Engineer: The target is a histidine kinase-like protein from Actinomycetes: MPVVRFGFSPAPVHVRTARLVASSVAQQAPLPGELLSEVRQATGEACSRAVVRHRRFGISDLVRMQLTIGAHFVAEVADFAPVTSTQLRDVSPDPADLTTQTADDDTLTEEVALTLLAGLVTDLQVIEAPDGIGSIVRMSWPL

The starting nanobody, numbered sequentially along its chain, is: DVQLQASGGGSVQAGGSLRLSCVASQNLDEFFSVGWYRQVPGSQRERVALIKGGKITYAGSVEGRFTISRDNAKNSIYLQMNNLKPEDSAVYYCRASDFSTYWGQGTQVTVSS

The two are predicted to dock like this:
Amino acid sequence: MPVVRFGFSPAPVHVRTARLVASSVAQQAPLPGELLSEVRQATGEACSRAVVRHRRFGISDLVRMQLTIGAHFVAEVADFAPVTSTQLRDVSPDPADLTTQTADDDTLTEEVALTLLAGLVTDLQVIEAPDGIGSIVRMSWPL
Amino acid sequence: DVQLQASGGGSVQAGGSLRLSCVASQNLDEFFSVGWYRQVPGSQRERVALIKGGKITYAGSVEGRFTISRDNAKNSIYLQMNNLKPEDSAVYYCRASDFSTYWGQGTQVTVSS
Repeated sequence: MPVVRFGFSPAPVHVRTARLVASSVAQQAPLPGELLSEVRQATGEACSRAVVRHRRFGISDLVRMQLTIGAHFVAEVADFAPVTSTQLRDVSPDPADLTTQTADDDTLTEEVALTLLAGLVTDLQVIEAPDGIGSIVRMSWPL
Repeated sequence: DVQLQASGGGSVQAGGSLRLSCVASQNLDEFFSVGWYRQVPGSQRERVALIKGGKITYAGSVEGRFTISRDNAKNSIYLQMNNLKPEDSAVYYCRASDFSTYWGQGTQVTVSS
């Protein structure tokens, strides 16, 4: 079962490279062309979200990625930013508050990125570490 | 296959010290986290100490008494346990994780009054 693992520094320039690696690995799987396009877009969004989280919380550790070809094509992106464990995030933010908070180009909010991913990938999981440090975005496509 | 080999358990009187060791079959930098957990019969495993993202965290009940460390050259993780109390008696497990979780075999620590 082929597995590709890598890490990259949390900078926007490396998201493009991570997306290209993910696309290249996905082309080795028997994915229909429309799903391959979905893989490219979704992995880019997941990696961008992870970079934003590392930068927002001042985390210099690598973003980690794993790609697996098996019964499914599985893409997993791990970040090591704190999971905000307060109950403040159990409801969608007020759109006005979100608009005010997302003033610069580098900072589409994490919630916007996750919303985009949920629209792109039907088999999406966000797995938060029990200790409150880090999360994995897991995206899966049947082969 | 990731293998973790834990050792260093034993019996000690309260106030004593023990040092646990865990040797991994691969470079520790390949893991997201490494740490120590413990379990008493009839209870869930509880985290004792964790190294993750360059940060060390301890359970409140052991803070100031236990010290986790690692030696990358030896692929080893250590738990120095000082001022041991009877409530520290448990089976201690080392744990490592990447996108998967790996457990060592337990080592028994028994602290008598």

Analyst: Every structure and binding outcome here is predicted, not measured.

Engineer: Would you expect D29L with F99N to loosen the binder's hold?

Analyst: Yes, the predicted hold loosens sharply. Binder F99, in CDR3, lies against target strand residues R64, M65, Q66, E76, A78 and I136, while D29 in CDR1 only grazes target R64. No reliable pose emerges. Small, polar asparagine probably cannot replace the ring, though the mutations aren't separated.

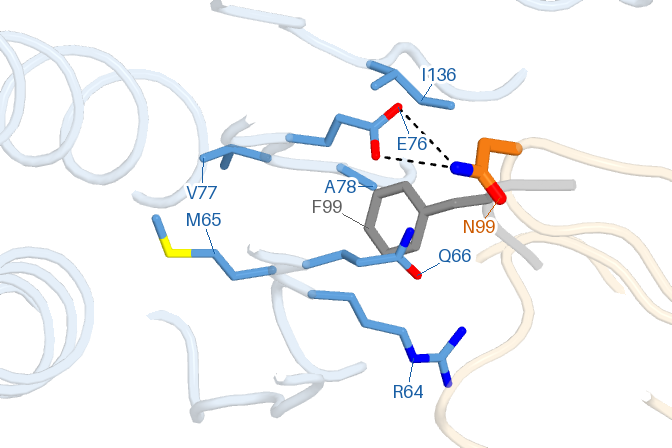
F99N, with the old side chain gray, the new one orange, and target residues including R64, Q66 and I136 blue. Throughout, dashed lines are the polar contacts of just the one model drawn; only those that persist from model to model count as bonds in the text.

Engineer: Does F99H alone do anything to binding?

Analyst: Yes, it greatly weakens predicted binding, leaving no dependable pose. Histidine keeps a flat ring but is smaller and more polar, which suggests this patch needs phenylalanine's hydrophobic surface.

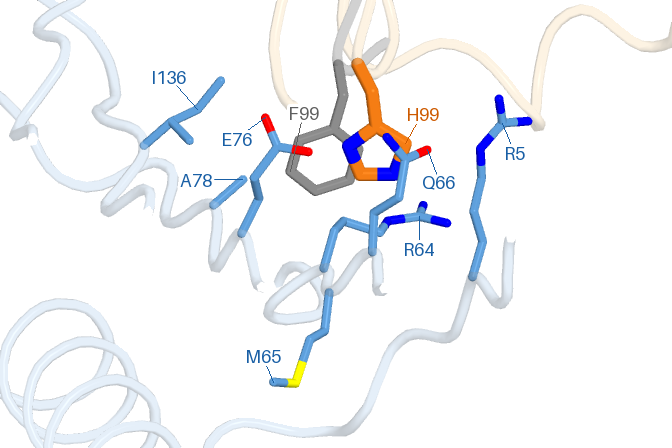
F99H overlaid on the incumbent's pose, near target R64, Q66 and A78.

Engineer: What happens if we go with G53S and F99Y?

Analyst: Modelled binding gets much weaker, and the placement is uncertain. Tyrosine's hydroxyl may fit poorly where binder F99 sits. Alternatively, serine may disturb CDR2, where G53 brushes target D61.

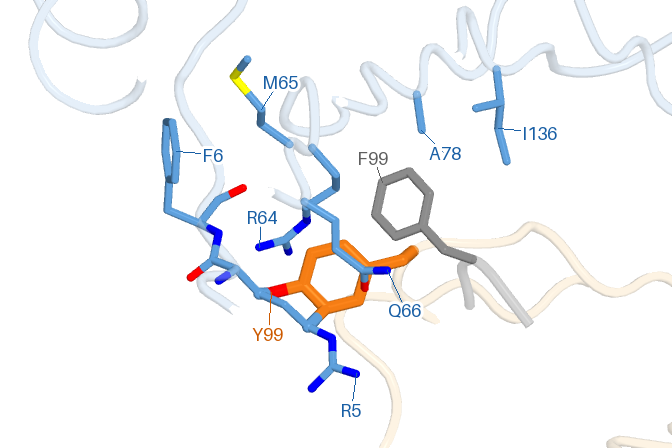
F99Y beside target R64, M65 and Q66.

Engineer: Is binding preserved in the G53P, D98R, F99L variant?

Analyst: No, it's predicted to fall steeply, with no trustworthy pose. Binder D98 forms a salt bridge with target R5, which arginine could turn into repulsion. Leucine also removes the neighboring ring, and proline stiffens CDR2, so no single mutation can be blamed.

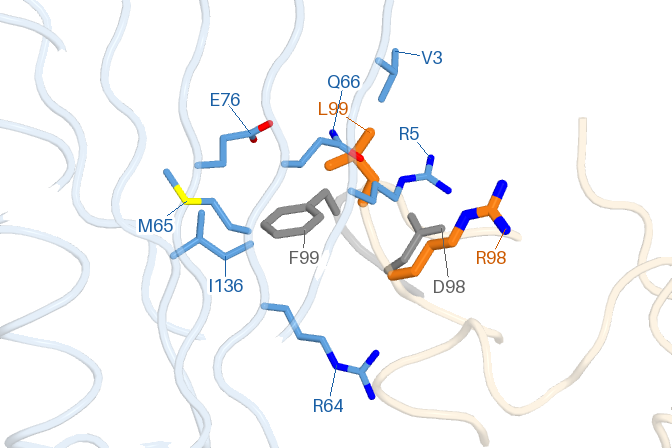
F99L and D98R overlaid on the incumbent's pose, near target R5, R64 and Q66.

Engineer: Would F32N strengthen the grip?

Analyst: No, the computed grip is far weaker. F32, in the binder's CDR1, rests against target R64, A78 and F80. Asparagine alone leaves no convincing pose, pointing to a second hydrophobic anchor.

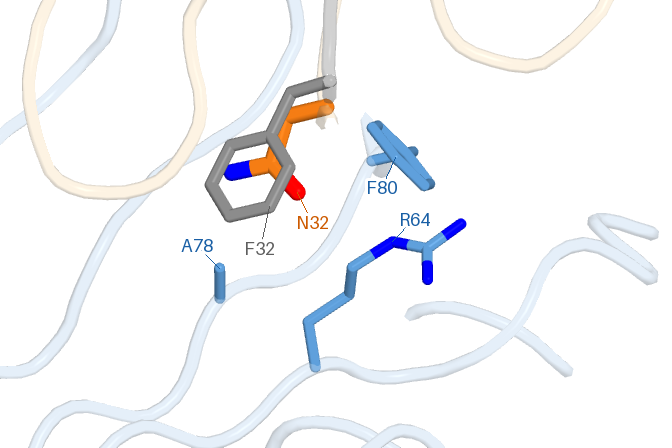
F32N beside target R64, A78 and F80.

Engineer: Is the interaction likely to be reinforced by L50P with D98Y?

Analyst: No, it's predicted to be badly undermined, with no settled pose. Tyrosine removes the charge that pairs with target R5. Binder L50, in CDR2, hardly reaches target D131, but proline could distort the backbone there.

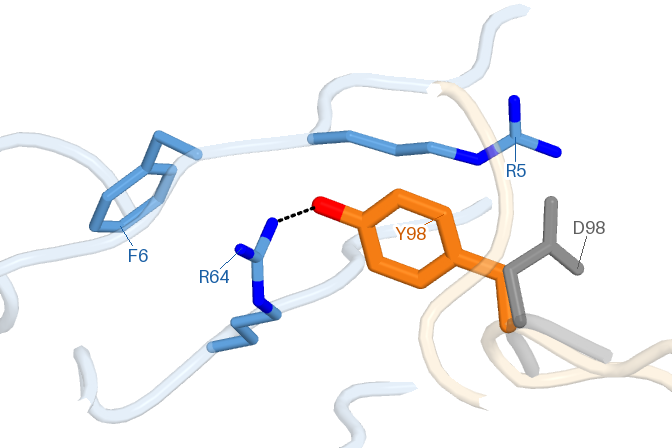
D98Y beside target R5, F6 and R64.

Engineer: Would you expect K52S to loosen the hold?

Analyst: No, it tightens the predicted hold, and this variant becomes the incumbent. K52 in CDR2 has a salt bridge to target D131, and both packs against target I133 and hydrogen-bonds to its backbone. Serine only skims I133, while binder L50 now settles against D131. The contacts, mostly losses, don't readily explain the gain.

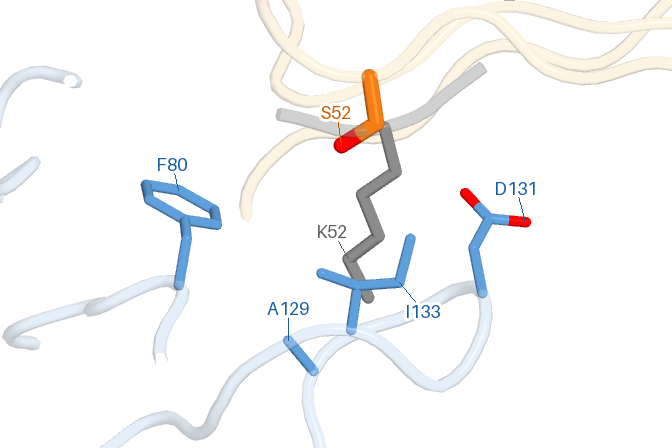
K52S beside target F80, D131 and I133.

Engineer: Do F31P, L50W and F99L together do anything to binding?

Analyst: Yes, they severely weaken it in the prediction, and the pose is unresolved. Losing binder F99 is the obvious suspect. However, tryptophan could crowd target D131, and proline could bend CDR1 where F31 grazes target R64.

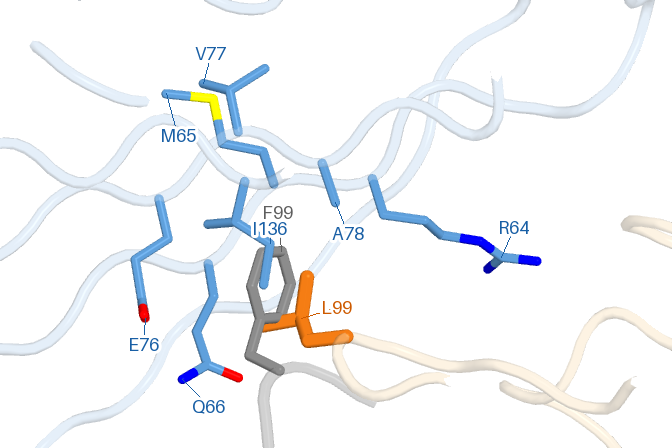
F99L beside target R64, E76 and I136.

Engineer: What happens with D29T and S52T?

Analyst: Predicted binding improves, and both mutations carry forward. Binder T52 hydrogen-bonds to target D131 and nestles against target I133, which binder K55 now also meets. Position 29 loses a backbone hydrogen bond with target R64 and keeps no stable contact. Threonine's hydroxyl and methyl plausibly suit the acidic and hydrophobic neighbors of position 52, but its effect isn't isolated.

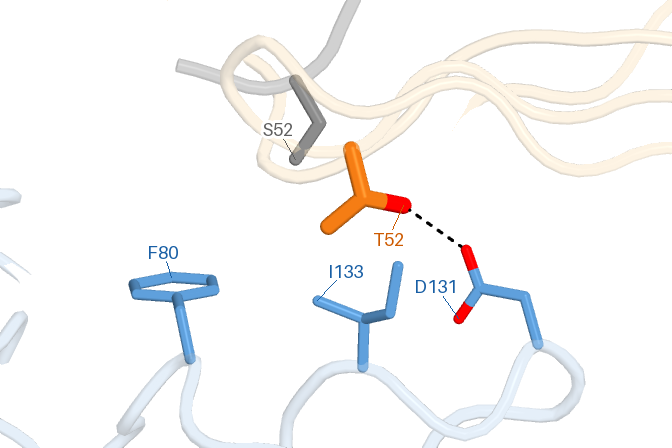
S52T beside target F80, D131 and I133.

Engineer: Is binding preserved with T52S, G53P and T101S?

Analyst: Preserved and improved, by the prediction, making this the incumbent. Binder P53 presses against target D61 and F80, where glycine only brushed D61. Binder S52 keeps target I133 but loses the bond to D131, and S101 in CDR3 just reaches target P130.

The pose shifts too. Binder S33 and Y37 gain hydrogen bonds to target D131, and binder T29 gains a backbone bond with target R64. Binder K55 and T57 lose their packing against target I133 and D131 respectively, and binder F99 loses a backbone bond with target R138. Proline may add packing and steady the loop, though the credit belongs to the set.

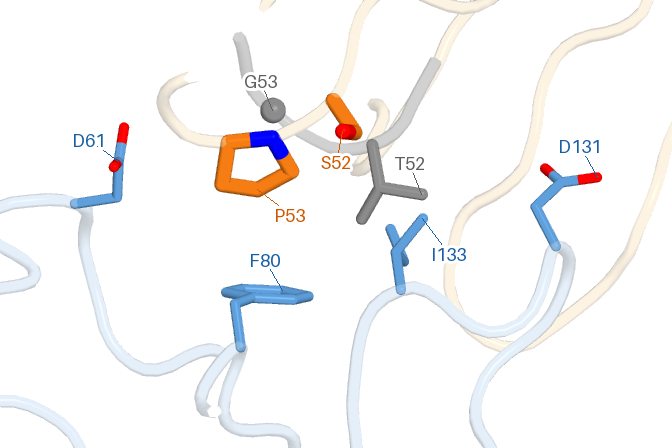
T52S and G53P beside target D61, F80, D131 and I133.

Engineer: Would G54Q, S97L and D98Y strengthen the grip?

Analyst: No, the modelled grip weakens drastically, without a credible pose. Binder S97, in CDR3, sits against target P130 and hydrogen-bonds to target D131, a bond leucine's side chain cannot make. That may matter most, since binder G54 and D98 only lightly touch the target in the incumbent.

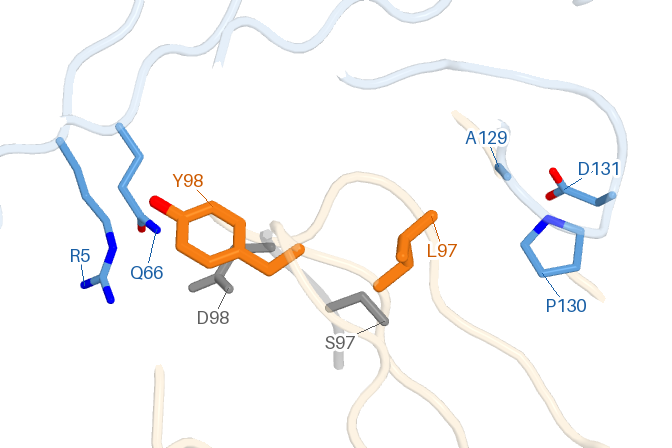
D98Y and S97L beside target R5, P130 and D131.

Engineer: Are F31I, F32L and S97T likely to reinforce the interaction?

Analyst: No, it's expected to suffer heavily, and no clear pose remains. Leucine may not reproduce binder F32's flat contact with target R64, A78 and F80, while threonine's extra methyl could crowd the target's P130 and D131. Binder F31 makes little contact, but its mutation can't be cleared.

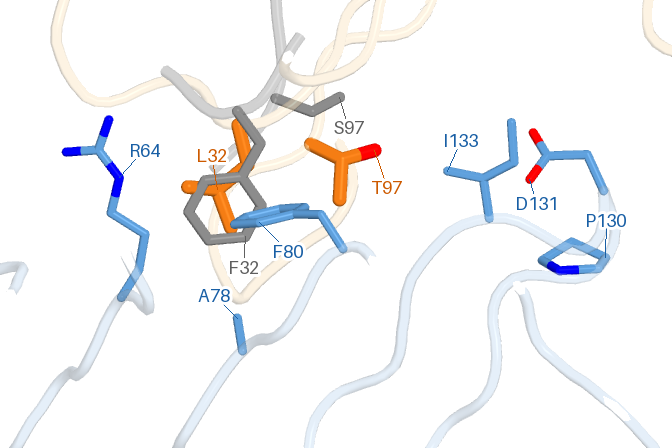
F32L and S97T beside target R64, F80, P130 and D131.

Engineer: Would you expect S33D with P53H to loosen the hold?

Analyst: Yes, the computed hold loosens greatly. Binder D33 gains a salt bridge with target R64, but trades its hydrogen bond to target D131 for a close like charge. Binder H53 keeps proline's partners and adds target R64, and binder F31 gains contacts too. Yet binder F32 comes off target R64 and A78. Repulsion and a displaced anchor probably outweigh the additions.

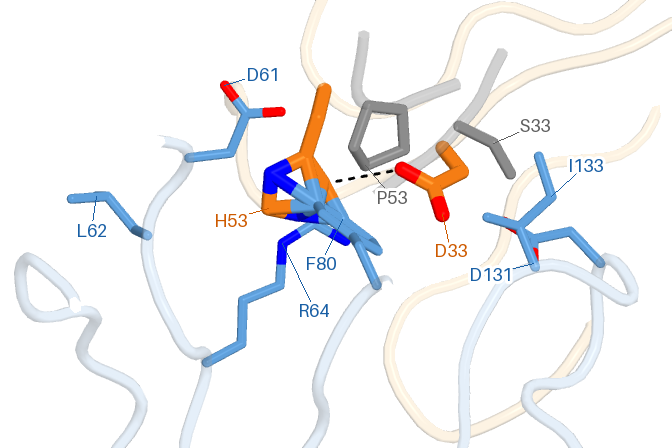
P53H and S33D beside target D61, R64, F80 and D131.

Engineer: Does P53E do anything to binding?

Analyst: Yes, predicted binding is far weaker. Glutamate still lies against target D61 and F80 and forms a salt bridge with target R64, but brings negative charge close to D61. The pose shifts, and despite some new contacts, binder S33 loses target D131 and binder S52 loses target I133. Repulsion or lost loop rigidity could be responsible.

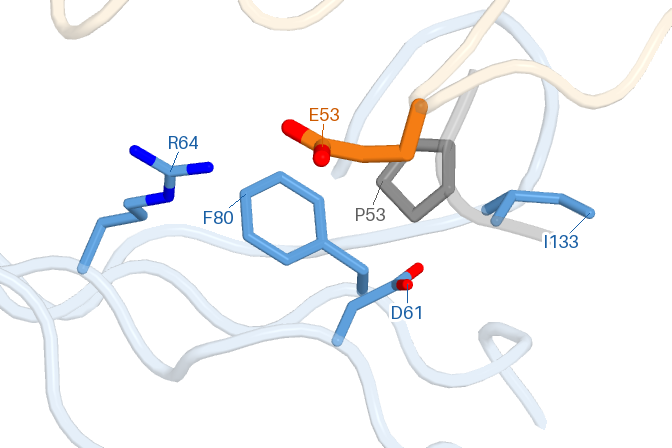
P53E beside target D61, R64 and F80.

Engineer: What happens with F99H on this incumbent?

Analyst: Modelled binding gets much weaker, with no reliable placement. The contacts gained elsewhere apparently cannot offset a more polar ring against the target's strands.

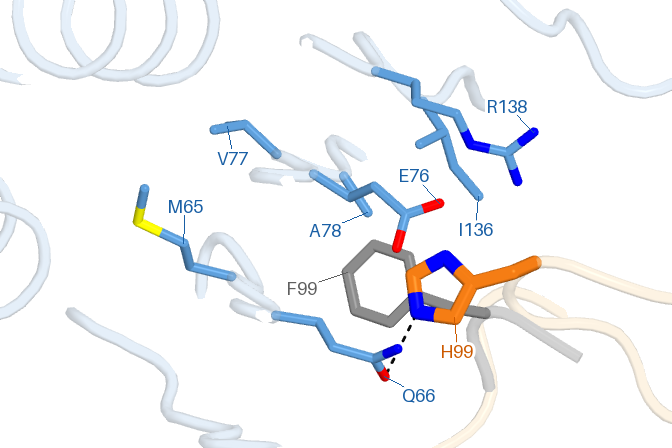
F99H beside target M65, Q66, E76 and I136.

Engineer: Is binding preserved with F32E, F99L and Y102A?

Analyst: No, it's greatly reduced in the prediction, and the pose is undetermined. Both of the binder's aromatic anchors go, one replaced by a charge. That probably matters more than shortening binder Y102, which scarcely meets target R5.

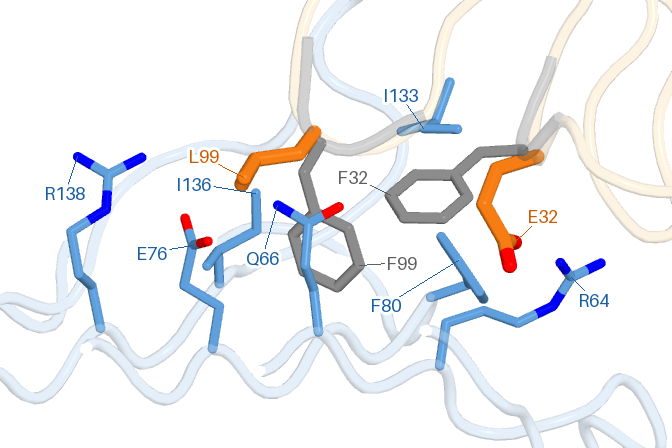
F99L and F32E overlaid on the incumbent's pose, near target R64, E76 and F80.

Engineer: Would F31D, S97I and F99N strengthen the grip?

Analyst: No, the predicted grip is far weaker, with no dependable pose. The variant removes binder F99's ring and the S97 hydroxyl that bonds to target D131, while adding charge to CDR1. Any of these could contribute.

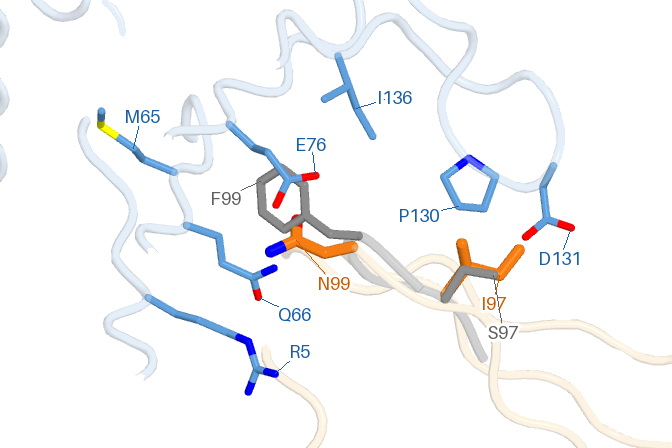
F99N and S97I overlaid on the incumbent's pose, near target Q66, P130 and D131.

Engineer: Which design is best overall?

Analyst: The incumbent carrying D29T, K52S, G53P and T101S, predicted to bind far better than the start and with a confidently modelled interface: DVQLQASGGGSVQAGGSLRLSCVASQNLTEFFSVGWYRQVPGSQRERVALISPGKITYAGSVEGRFTISRDNAKNSIYLQMNNLKPEDSAVYYCRASDFSSYWGQGTQVTVSS

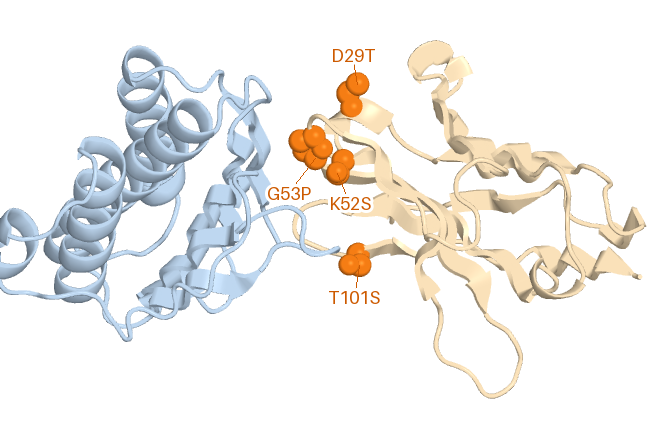
The final complex, with the target pale blue, the binder pale orange and side chains that differ from the start as orange spheres.

Engineer: What does this target want from a binder?

Analyst: The predictions favor phenylalanine at binder positions 32 and 99, covering the target surface around R64, A78, F80 and I136. Every variant replacing either fares far worse, though only F32N and F99H show this in isolation.

They also favor surrounding target D131 with polar partners: hydrogen bonds from binder S33, Y37 and S97, a salt bridge from R95, and R47 bonding to its backbone, with L50 packed alongside. In CDR2, they prefer serine or threonine at 52 beside target I133, and proline at 53 against target D61 and F80.

They argue against acidic side chains near target D61 or D131, even when these gain a salt bridge with target R64. Larger residues at binder position 97 also look risky, although they appear only alongside other mutations.